The target is a WYL domain-containing protein from Myxococcota. Its binding site combines an exposed strand edge, neighboring helices and a stretch near the C-terminus. The starting binder is an 89-residue miniprotein that meets it with a sheet and a helix.

Target sequence: MSRADRLMDLVDVPRVREGAGAPPPELLRLFERAFTGGVGLGFAYVHREGHATMRRVEPHGLLVEPPVWYVVARDVDKGEPRTFRMDRIARPRLLPEVQFRPDPALVDAQLPDRERWRPLTAP

Starting binder: MEELKREREMIIKSRSSDGKLEVISRSTIKEYEKSVKIDVLIEAFVNGKLVEVYFELEFNDLEKFREDFPDIVLFTYNIGVKDYNKYLQ

Co-folded model of the target and the binder:
């Protein structure tokens, strides 16, 4: 039994998943493959009206505002940082032709209240 | 010791709708040929105070890591939420 298996046994994962509104596990796995491998992620992005647009992105991190999960990314075609609701992503796939290095600073730049994010370690 | 193939820093940020909780999970993912090691630092900003939690995970099977990744994310999220609820009491 791995150390991870022992730690995760202490948490009711199905209950947490439902309460958080988490995306399908397979979407999170594909995000990991793209992120760790430094390759793009392609998908149909389904708008509220049901209309879809095709997106090619560099996935740089995740943002969670329960019950909504977002991929924090750079839109390859527009060259702009964008956040995408994961519940609006359809038919995701890896894009090996898009290569990038994940950038933690891009995730920081996507937060609307950056000035409020301060450590407690300093007077 | 296995040779390190790649190393990534994954940031997952969580925020409550009322803006009172902000959590940053910083995971350093070290992928080796047959294994993965993950160092996770969770920083929660709760009512002007920083709370930190740190832990490490090790997977001896790359495919097991990938199968479990969604649960790892939920596990780290749940730790942050539990710390938040502790300071809301």
């Amino acid at each position: 039994m791995s150390r991870a298996d022992r730690l995760m046994d202490l948490v009711d994962v199905p209950r947490v998943r439902e309460g958080a509104g988490a995306p399908p596990p397979e979407l999170l796995r594909l995000f990991e493959r793209a992120f760790t491998g430094g390759v793009g992620l392609g998908f149909a992005y389904v708008h509220r009206e049901g209309h879809a647009t095709m997106r090619r992105v560099e996935p740089h991190g995740l943002l969670v505002e329960p019950p909504v999960w977002y991929v924090v990314a750079r839109d390859v075609d527009k060259g702009e940082p964008r956040t995408f609701r994961m519940d609006r992503i359809a038919r995701p796939r890896l894009l090996p032709e898009v290569q990038f290095r994940p950038d933690p600073a891009l995730v920081d730049a996507q937060l609307p209240d950056r000035e409020r994010w301060r450590p407690l370690t300093a007077p | 010791m296995e040779e390190l193939k790649r190393e990534r820093e994954m940031i997952i940020k969580s925020r409550s709708s009322d803006g009172k909780l902000e959590v940053i999970s910083r995971s350093t993912i070290k992928e080796y040929e047959k294994s993965v090691k993950i160092d996770v630092l969770i920083e929660a900003f709760v009512n002007g105070k920083l709370v930190e939690v740190y832990f490490e995970l090790e997977f001896n099977d790359l495919e097991k890591f990938r199968e479990d990744f969604p649960d790892i994310v939920l596990f780290t999220y749940n730790i942050g939420v539990k710390d938040y609820n502790k300071y809301l009491q």

All structures and binding effects here are computed rather than measured, and may be mistaken. Every change is made to the binder, and the working design is the best one so far.

## Design 1

What do p.Leu50Pro and p.Val73Ala do to the starting binder?

Result: It is expected to become a much weaker binder. Ala73, in the helix, still touches target Trp69, and position 50 has no steady target contact before or after. Proline removes a backbone NH from the fourth strand, so the cost may lie in the fold.

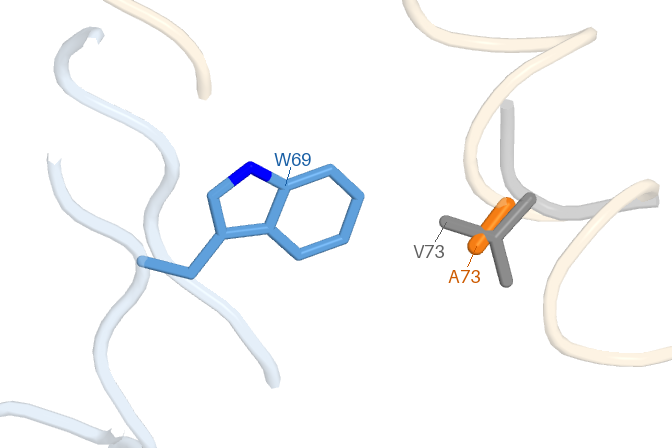
The p.Val73Ala change beside target Trp69, with the old side chain gray, the new one orange and target residues blue. In every panel, a dashed line is a polar contact in that particular model; the description keeps to bonds found in a majority of the models.

## Design 2

How does the binder fare with p.Ile24Met and p.Tyr77Phe?

Result: Expected binding is about the same. In the second strand, Met24 only grazes target Trp117, where isoleucine rests against it. In the helix, Phe77 keeps target Val64 but lets go of Ala20 and Pro66. Binder Ser14 gains a hydrogen bond to the target's Val64 backbone, which may compensate.

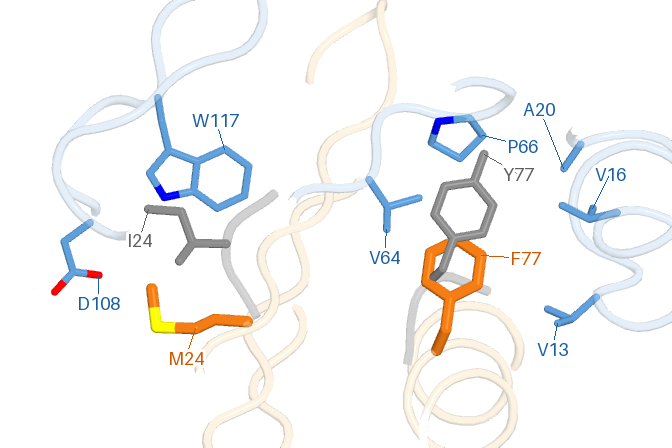
The p.Tyr77Phe and p.Ile24Met changes with target Ala20, Val64, Pro66 and Trp117.

## Design 3

What follows from p.Met10Ile with p.Lys20Trp?

Result: A much weaker binder is expected, with no reliable bound arrangement. Met10, in the first strand, lies against target Phe31 and Phe35, while loop residue Lys20 has no steady contact. Methionine's long, flexible chain may fit those rings better, though either change could be responsible.

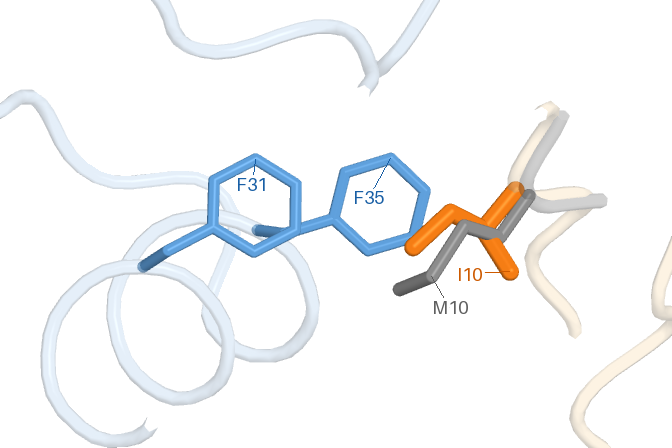
The p.Met10Ile change beside target Phe31 and Phe35.

## Design 4

What happens with p.Lys13Leu and p.Gly19Ala?

Result: This design is expected to bind far more weakly, and cannot be placed with confidence. Lys13 pairs its backbone with the target strand, touches target Val107 and Leu111, and forms a salt bridge with Asp108. Gly19 only brushes target Arg116. Leucine may fit poorly, or the binder's loop may need glycine's flexibility.

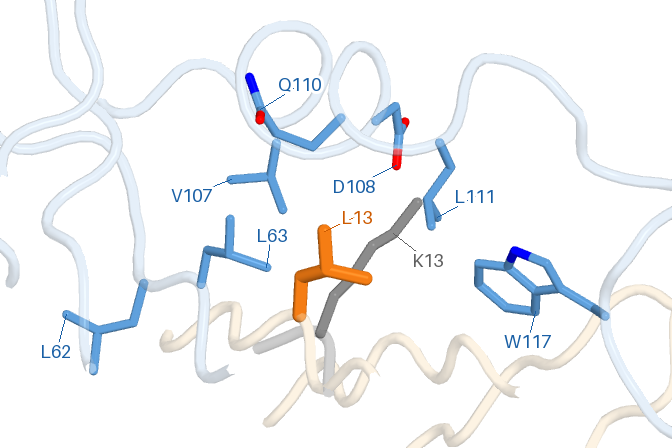
The p.Lys13Leu change among target Val107, Asp108 and Leu111.

## Design 5

What is the effect of p.Phe65Pro and p.Phe69Val in the helix?

Result: The design is expected to be a much weaker binder, and its position on the target is uncertain. Phe65 rests on target Glu32, and Phe69 on target Leu28, Phe31 and Glu32. Removing both rings probably leaves this patch poorly filled, and proline may also disturb the helix.

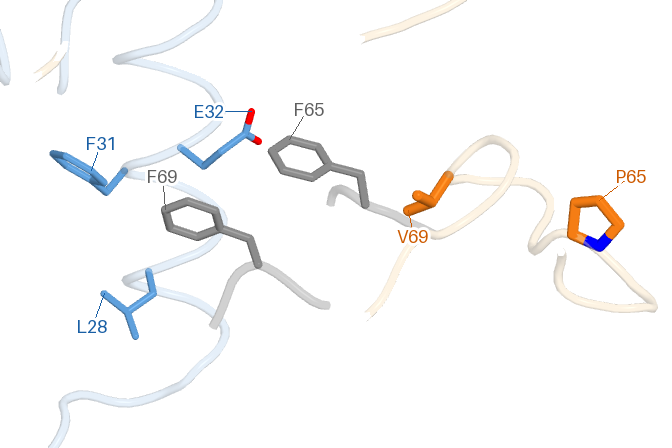
The p.Phe69Val and p.Phe65Pro changes, laid onto the earlier pose, with target Leu28, Phe31 and Glu32.

## Design 6

How do p.Glu56Asp and p.Leu74Trp affect binding?

Result: Expected binding is much weaker. Yet Asp56, in the fourth strand, gains a salt bridge to target Arg3. Trp74 keeps leucine's contacts with target Val16, Arg17 and Trp69 and adds Val13, Ala20 and Ala22. These gains do not explain the outcome; crowding by the large ring is one possibility.

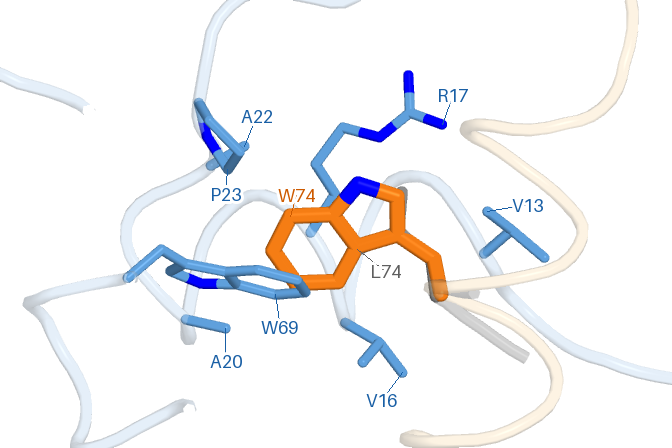
The p.Leu74Trp change among target Val13, Val16, Arg17, Ala20, Ala22 and Trp69.

## Design 7

What do p.Ile11Val and p.Lys13Ile do in the first strand?

Result: A stronger binder is expected, and this becomes the working design. Val11 keeps isoleucine's contacts with target Pro104 and Val107. Ile13 gives up the salt bridge to target Asp108 but adds Leu63 and Gln110 to its contacts with Val107 and Leu111. Backbone pairing holds, and binder Arg15 gains a hydrogen bond to the target's Gln110 backbone.

Isoleucine is nonpolar and beta-branched, a shape that favors strands, so it plausibly suits this spot better than lysine or leucine. Neither change is tested alone, however.

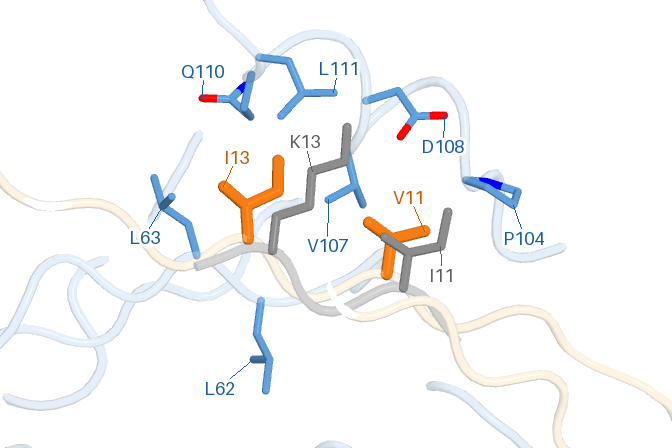
The p.Lys13Ile and p.Ile11Val changes with target Leu63, Pro104, Val107, Gln110 and Leu111.

## Design 8

How does the working design respond to p.Ile12Leu and p.Ser17Lys?

Result: It is expected to become a far weaker binder, with no dependable placement. Ile12, in the pairing strand, touches target Leu62, and loop residue Ser17 has no steady contact. The contacts do not show which change matters.

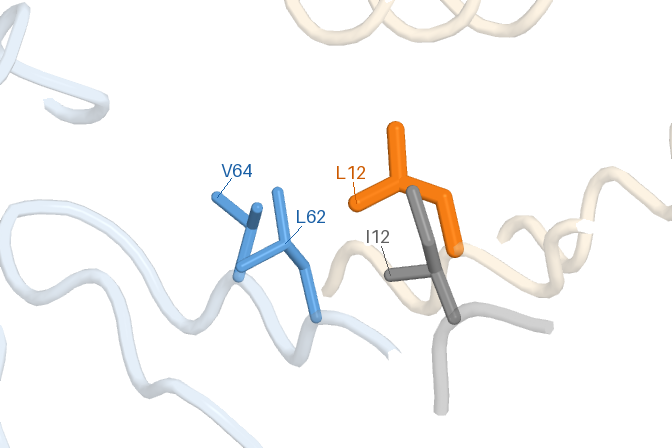
The p.Ile12Leu change beside target Leu62 and Val64.

## Design 9

What if p.Ile12Leu comes with p.Glu22Leu?

Result: Again a much weaker binder is expected, and no convincing complex emerges. Glu22, in the second strand, forms a salt bridge with target Arg116 and touches Trp117. Leucine cannot make that bridge, but without a trustworthy structure the cause stays open.

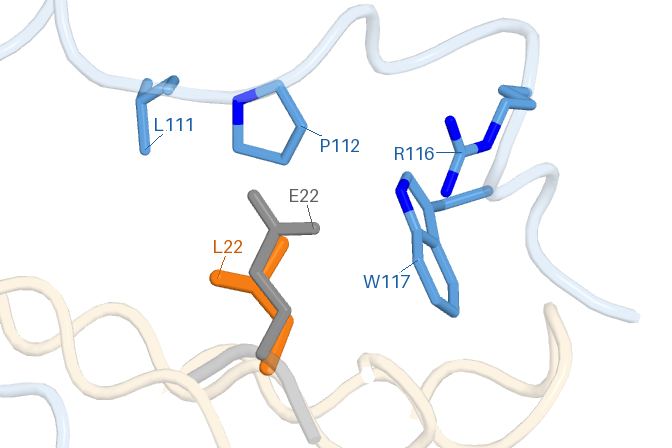
The p.Glu22Leu change near target Leu111, Pro112, Arg116 and Trp117.

## Design 10

What comes of p.Val11Met and p.Glu58Asn?

Result: The design is expected to bind about as well as the working design. Met11 keeps the backbone bond to target Leu62 and the contact with Val107, trading Pro104 for Asp108. Position 58 barely reaches the target's N-terminus either way. Position 11 seems to accept several nonpolar shapes.

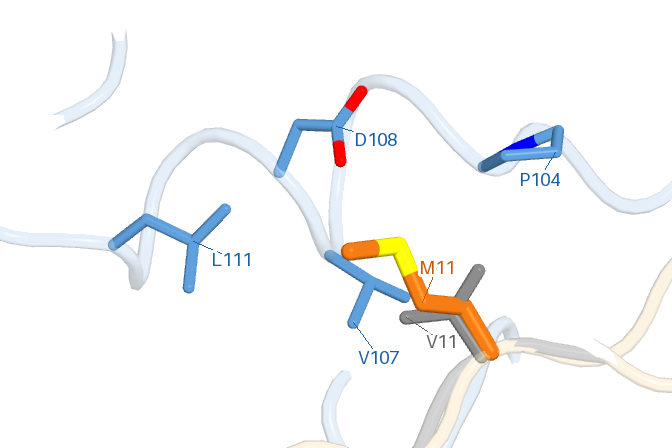
The p.Val11Met change with target Pro104, Val107 and Asp108.

## Design 11

What do p.Glu22Leu and p.Glu31Ile do in the second strand?

Result: This is expected to be a stronger binder, and it becomes the working design. Leu22 gives up the salt bridge to target Arg116 and nestles against Leu111, Pro112 and Trp117. Ile31 settles on target Thr36, which glutamate only skims.

Covering nonpolar surface probably repays the loss of the charge pair, though the credit cannot be divided between the changes. Leu22 alone evidently does not account for design 9.

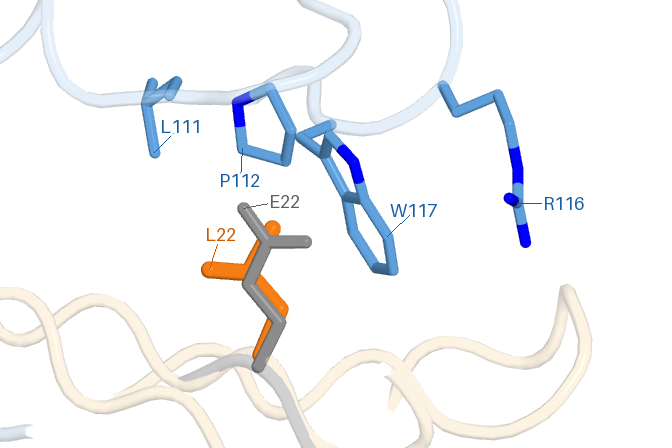
The p.Glu22Leu change against target Leu111, Pro112 and Trp117, with Arg116 nearby.

## Design 12

How does p.Ile12Leu fare alongside p.Phe65Tyr?

Result: Expected binding hardly changes, so neither is kept. Leu12 touches target Val64 as well as Leu62. Tyr65 stays on target Glu32 and adds a hydrogen bond to it, while binder Arg66 loses its packing against target Glu32 and Arg33. Leucine is thus tolerated at position 12 here, suggesting that designs 8 and 9 depend on the surrounding sequence.

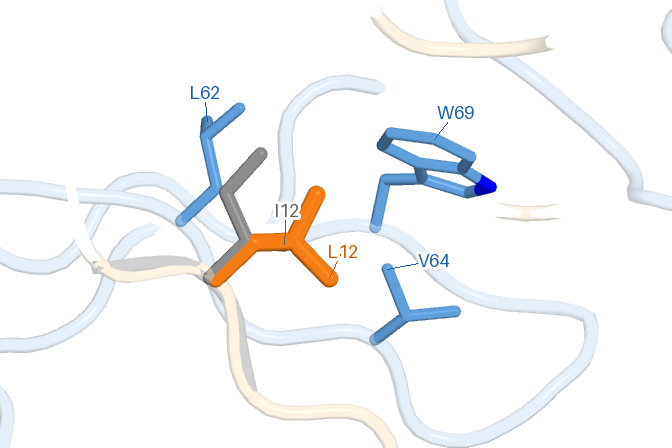
The p.Ile12Leu change with target Leu62, Val64 and Trp69.

## Design 13

What is the effect of p.Arg6Lys and p.Ser25Ala?

Result: A binder of similar strength is expected. Lys6, in the first strand, rests on target Thr36 in place of arginine's hydrogen bond to that residue's backbone. Position 25 has no steady target contact either way. The hydrogen bond appears dispensable.

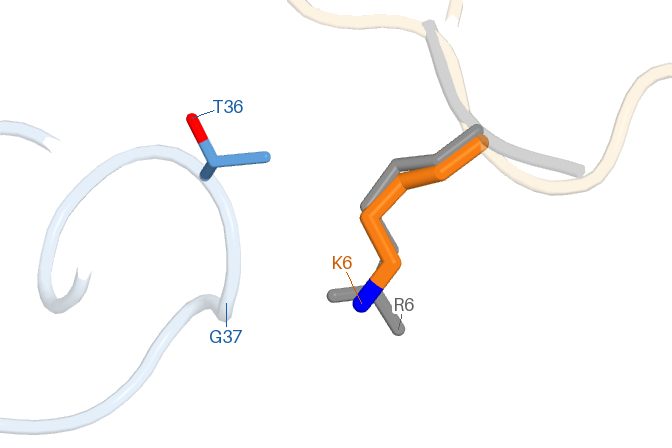
The p.Arg6Lys change beside target Thr36 and Gly37.

## Design 14

What happens with p.Arg6Met and p.Met10Leu?

Result: The design is expected to be a weaker binder. Met6 touches target Thr36 without the hydrogen bond, and Leu10 reaches target Phe31 as well as Phe35. The binder shifts, pulling its Ile31 off target Thr36 and its Phe65 off target Glu32. Since Lys6 loses that bond harmlessly, leucine's branched shape or the missing charge at position 6 is a likelier cause.

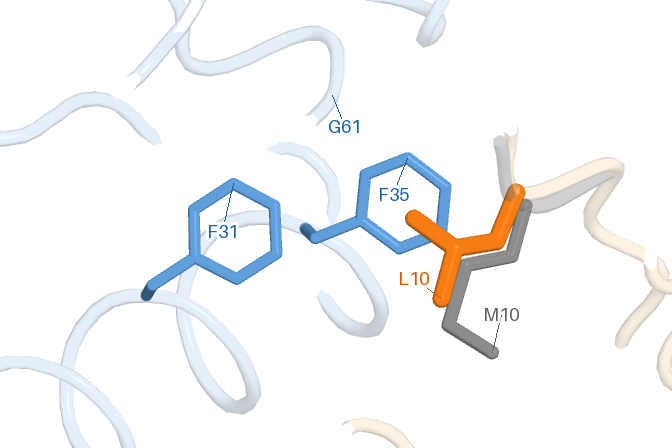
The p.Met10Leu change with target Phe31, Phe35 and Gly61, the old binder laid onto the new pose.

## Design 15

How do p.Glu43Asp and p.Arg66Lys fare?

Result: Much weaker binding is expected. Asp43, in the third strand, loses glutamate's contact with target Pro119. In the helix, Arg66 forms a salt bridge with target Glu32 and a backbone hydrogen bond to target Arg29, whereas Lys66 holds no steady contact in the shifted complex. Both charges are preserved, so reach and shape probably matter.

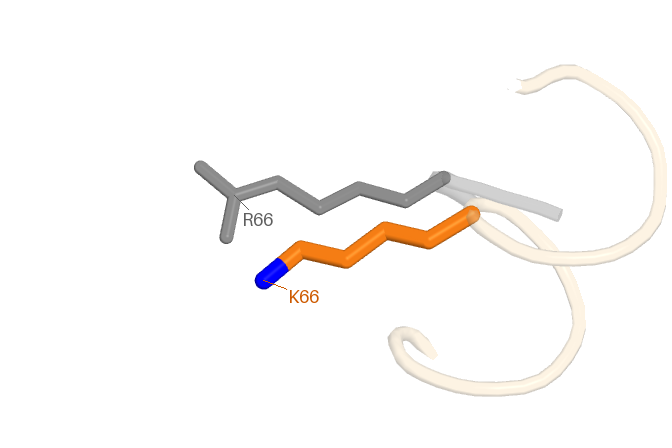
The p.Arg66Lys change, the old binder laid onto the new pose, with no target residue close enough to draw.

## Design 16

What follows from p.Met10Tyr and p.Ser14Gly?

Result: The design is expected to be a far weaker binder, with no credible bound position. Met10 lies against target Phe35, and Ser14 grazes target Val64. Tyrosine may be too bulky, and glycine may loosen the pairing strand. Every replacement of Met10 has accompanied a predicted loss, always alongside another change.

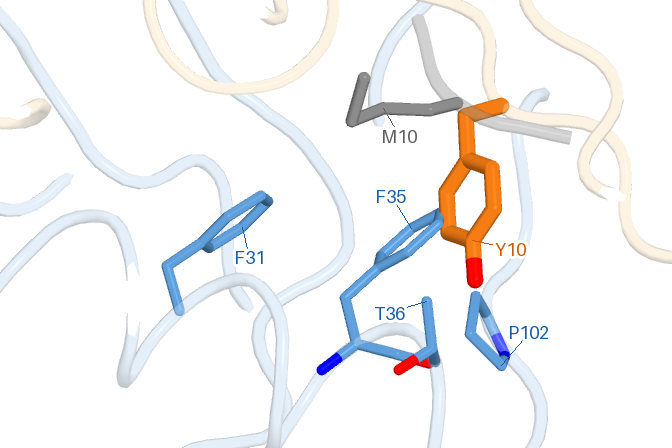
The p.Met10Tyr change, laid onto the earlier pose, with target Phe31, Phe35, Thr36 and Pro102.

## Design 17

What do p.Ile12Val and p.Phe75Val do?

Result: A much weaker binder is expected. Ile12 touches target Leu62, and Phe75, in the helix, covers target Leu7 and Val11. Neither valine keeps a steady contact, and the binder shifts. The smaller side chains probably cannot fill these nonpolar spaces.

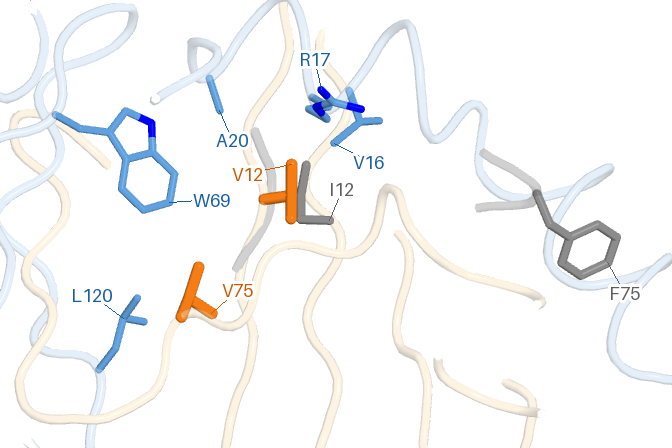
The p.Phe75Val and p.Ile12Val changes near target Val16, Arg17, Ala20 and Trp69, the old binder laid onto the new pose.

## Design 18

What if p.Arg6Lys is paired with p.Arg8Thr?

Result: Expected binding is far weaker. Lys6 keeps the hydrogen bond to the target's Thr36 backbone. Arg8 bonds to the backbone of target Phe35 and Thr36 and lies against both and Pro102, but Thr8 touches only Phe35, and the binder shifts. As design 13 tolerates Lys6, losing Arg8 is the likely cause.

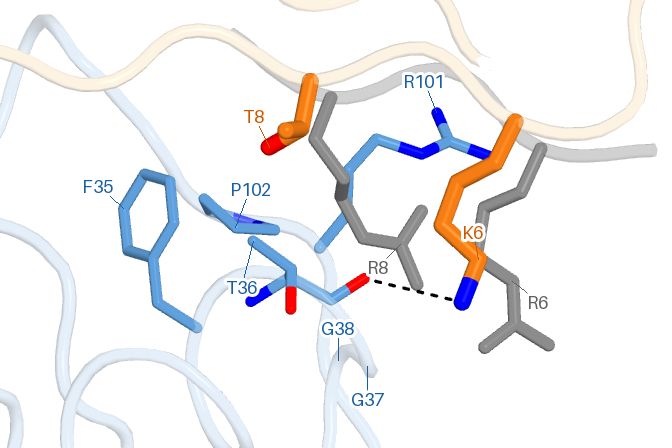
The p.Arg8Thr and p.Arg6Lys changes with target Phe35, Thr36, Arg101 and Pro102.

## Design 19

How does the binder fare with p.Arg26Tyr and p.Pro70Asp?

Result: It is expected to be a weaker binder. Tyr26, in the second strand, loses arginine's salt bridge to target Asp108. In the helix, Asp70 gains salt bridges to target Arg17 and Arg29 and keeps Pro25 and Leu28, but loses proline's packing on Arg29. The new charge pairs apparently do not repay these losses.

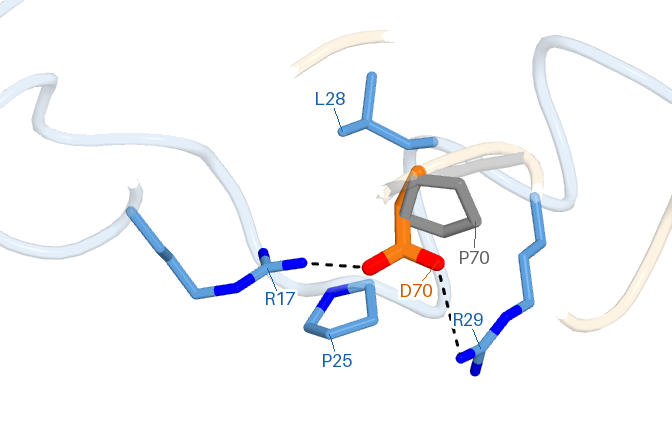
The p.Pro70Asp change among target Arg17, Pro25, Leu28 and Arg29.

## What the predictions favor

Design 11 is the best overall, carrying p.Ile11Val, p.Lys13Ile, p.Glu22Leu and p.Glu31Ile. It is expected to be a much stronger binder than the start, with a confidently modelled interface.

Final binder: MEELKREREMVIISRSSDGKLLVISRSTIKIYEKSVKIDVLIEAFVNGKLVEVYFELEFNDLEKFREDFPDIVLFTYNIGVKDYNKYLQ

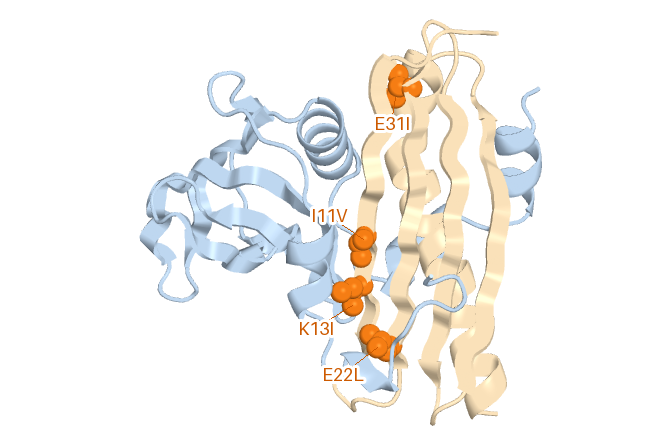
The final complex, with the target pale blue, the binder pale orange and side chains that differ from the start as orange spheres.

The predictions favor a binder strand whose positions 11, 13 and 15 pair with the backbone of target Leu62 and Val64. Around it they favor nonpolar side chains: methionine at 10, isoleucine or leucine at 12, isoleucine at 13 and 31, and leucine at 22 facing target Leu111, Pro112 and Trp117. Binder Arg8 appears to anchor this strand at target Phe35 and Thr36.

In the binder's helix, they favor aromatic rings at 65, 69 and 75, with Arg66 facing target Glu32, Pro70 against target Pro25 and Leu28, and leucine at 74. Binder positions 6, 11, 24 and 77 tolerate modest substitutions.

Although the changes come in pairs, the predictions argue against shrinking the large contact residues, adding bulk at 10 or 74, and putting proline or glycine into the strands. Extra contacts or salt bridges alone do not ensure stronger predicted binding.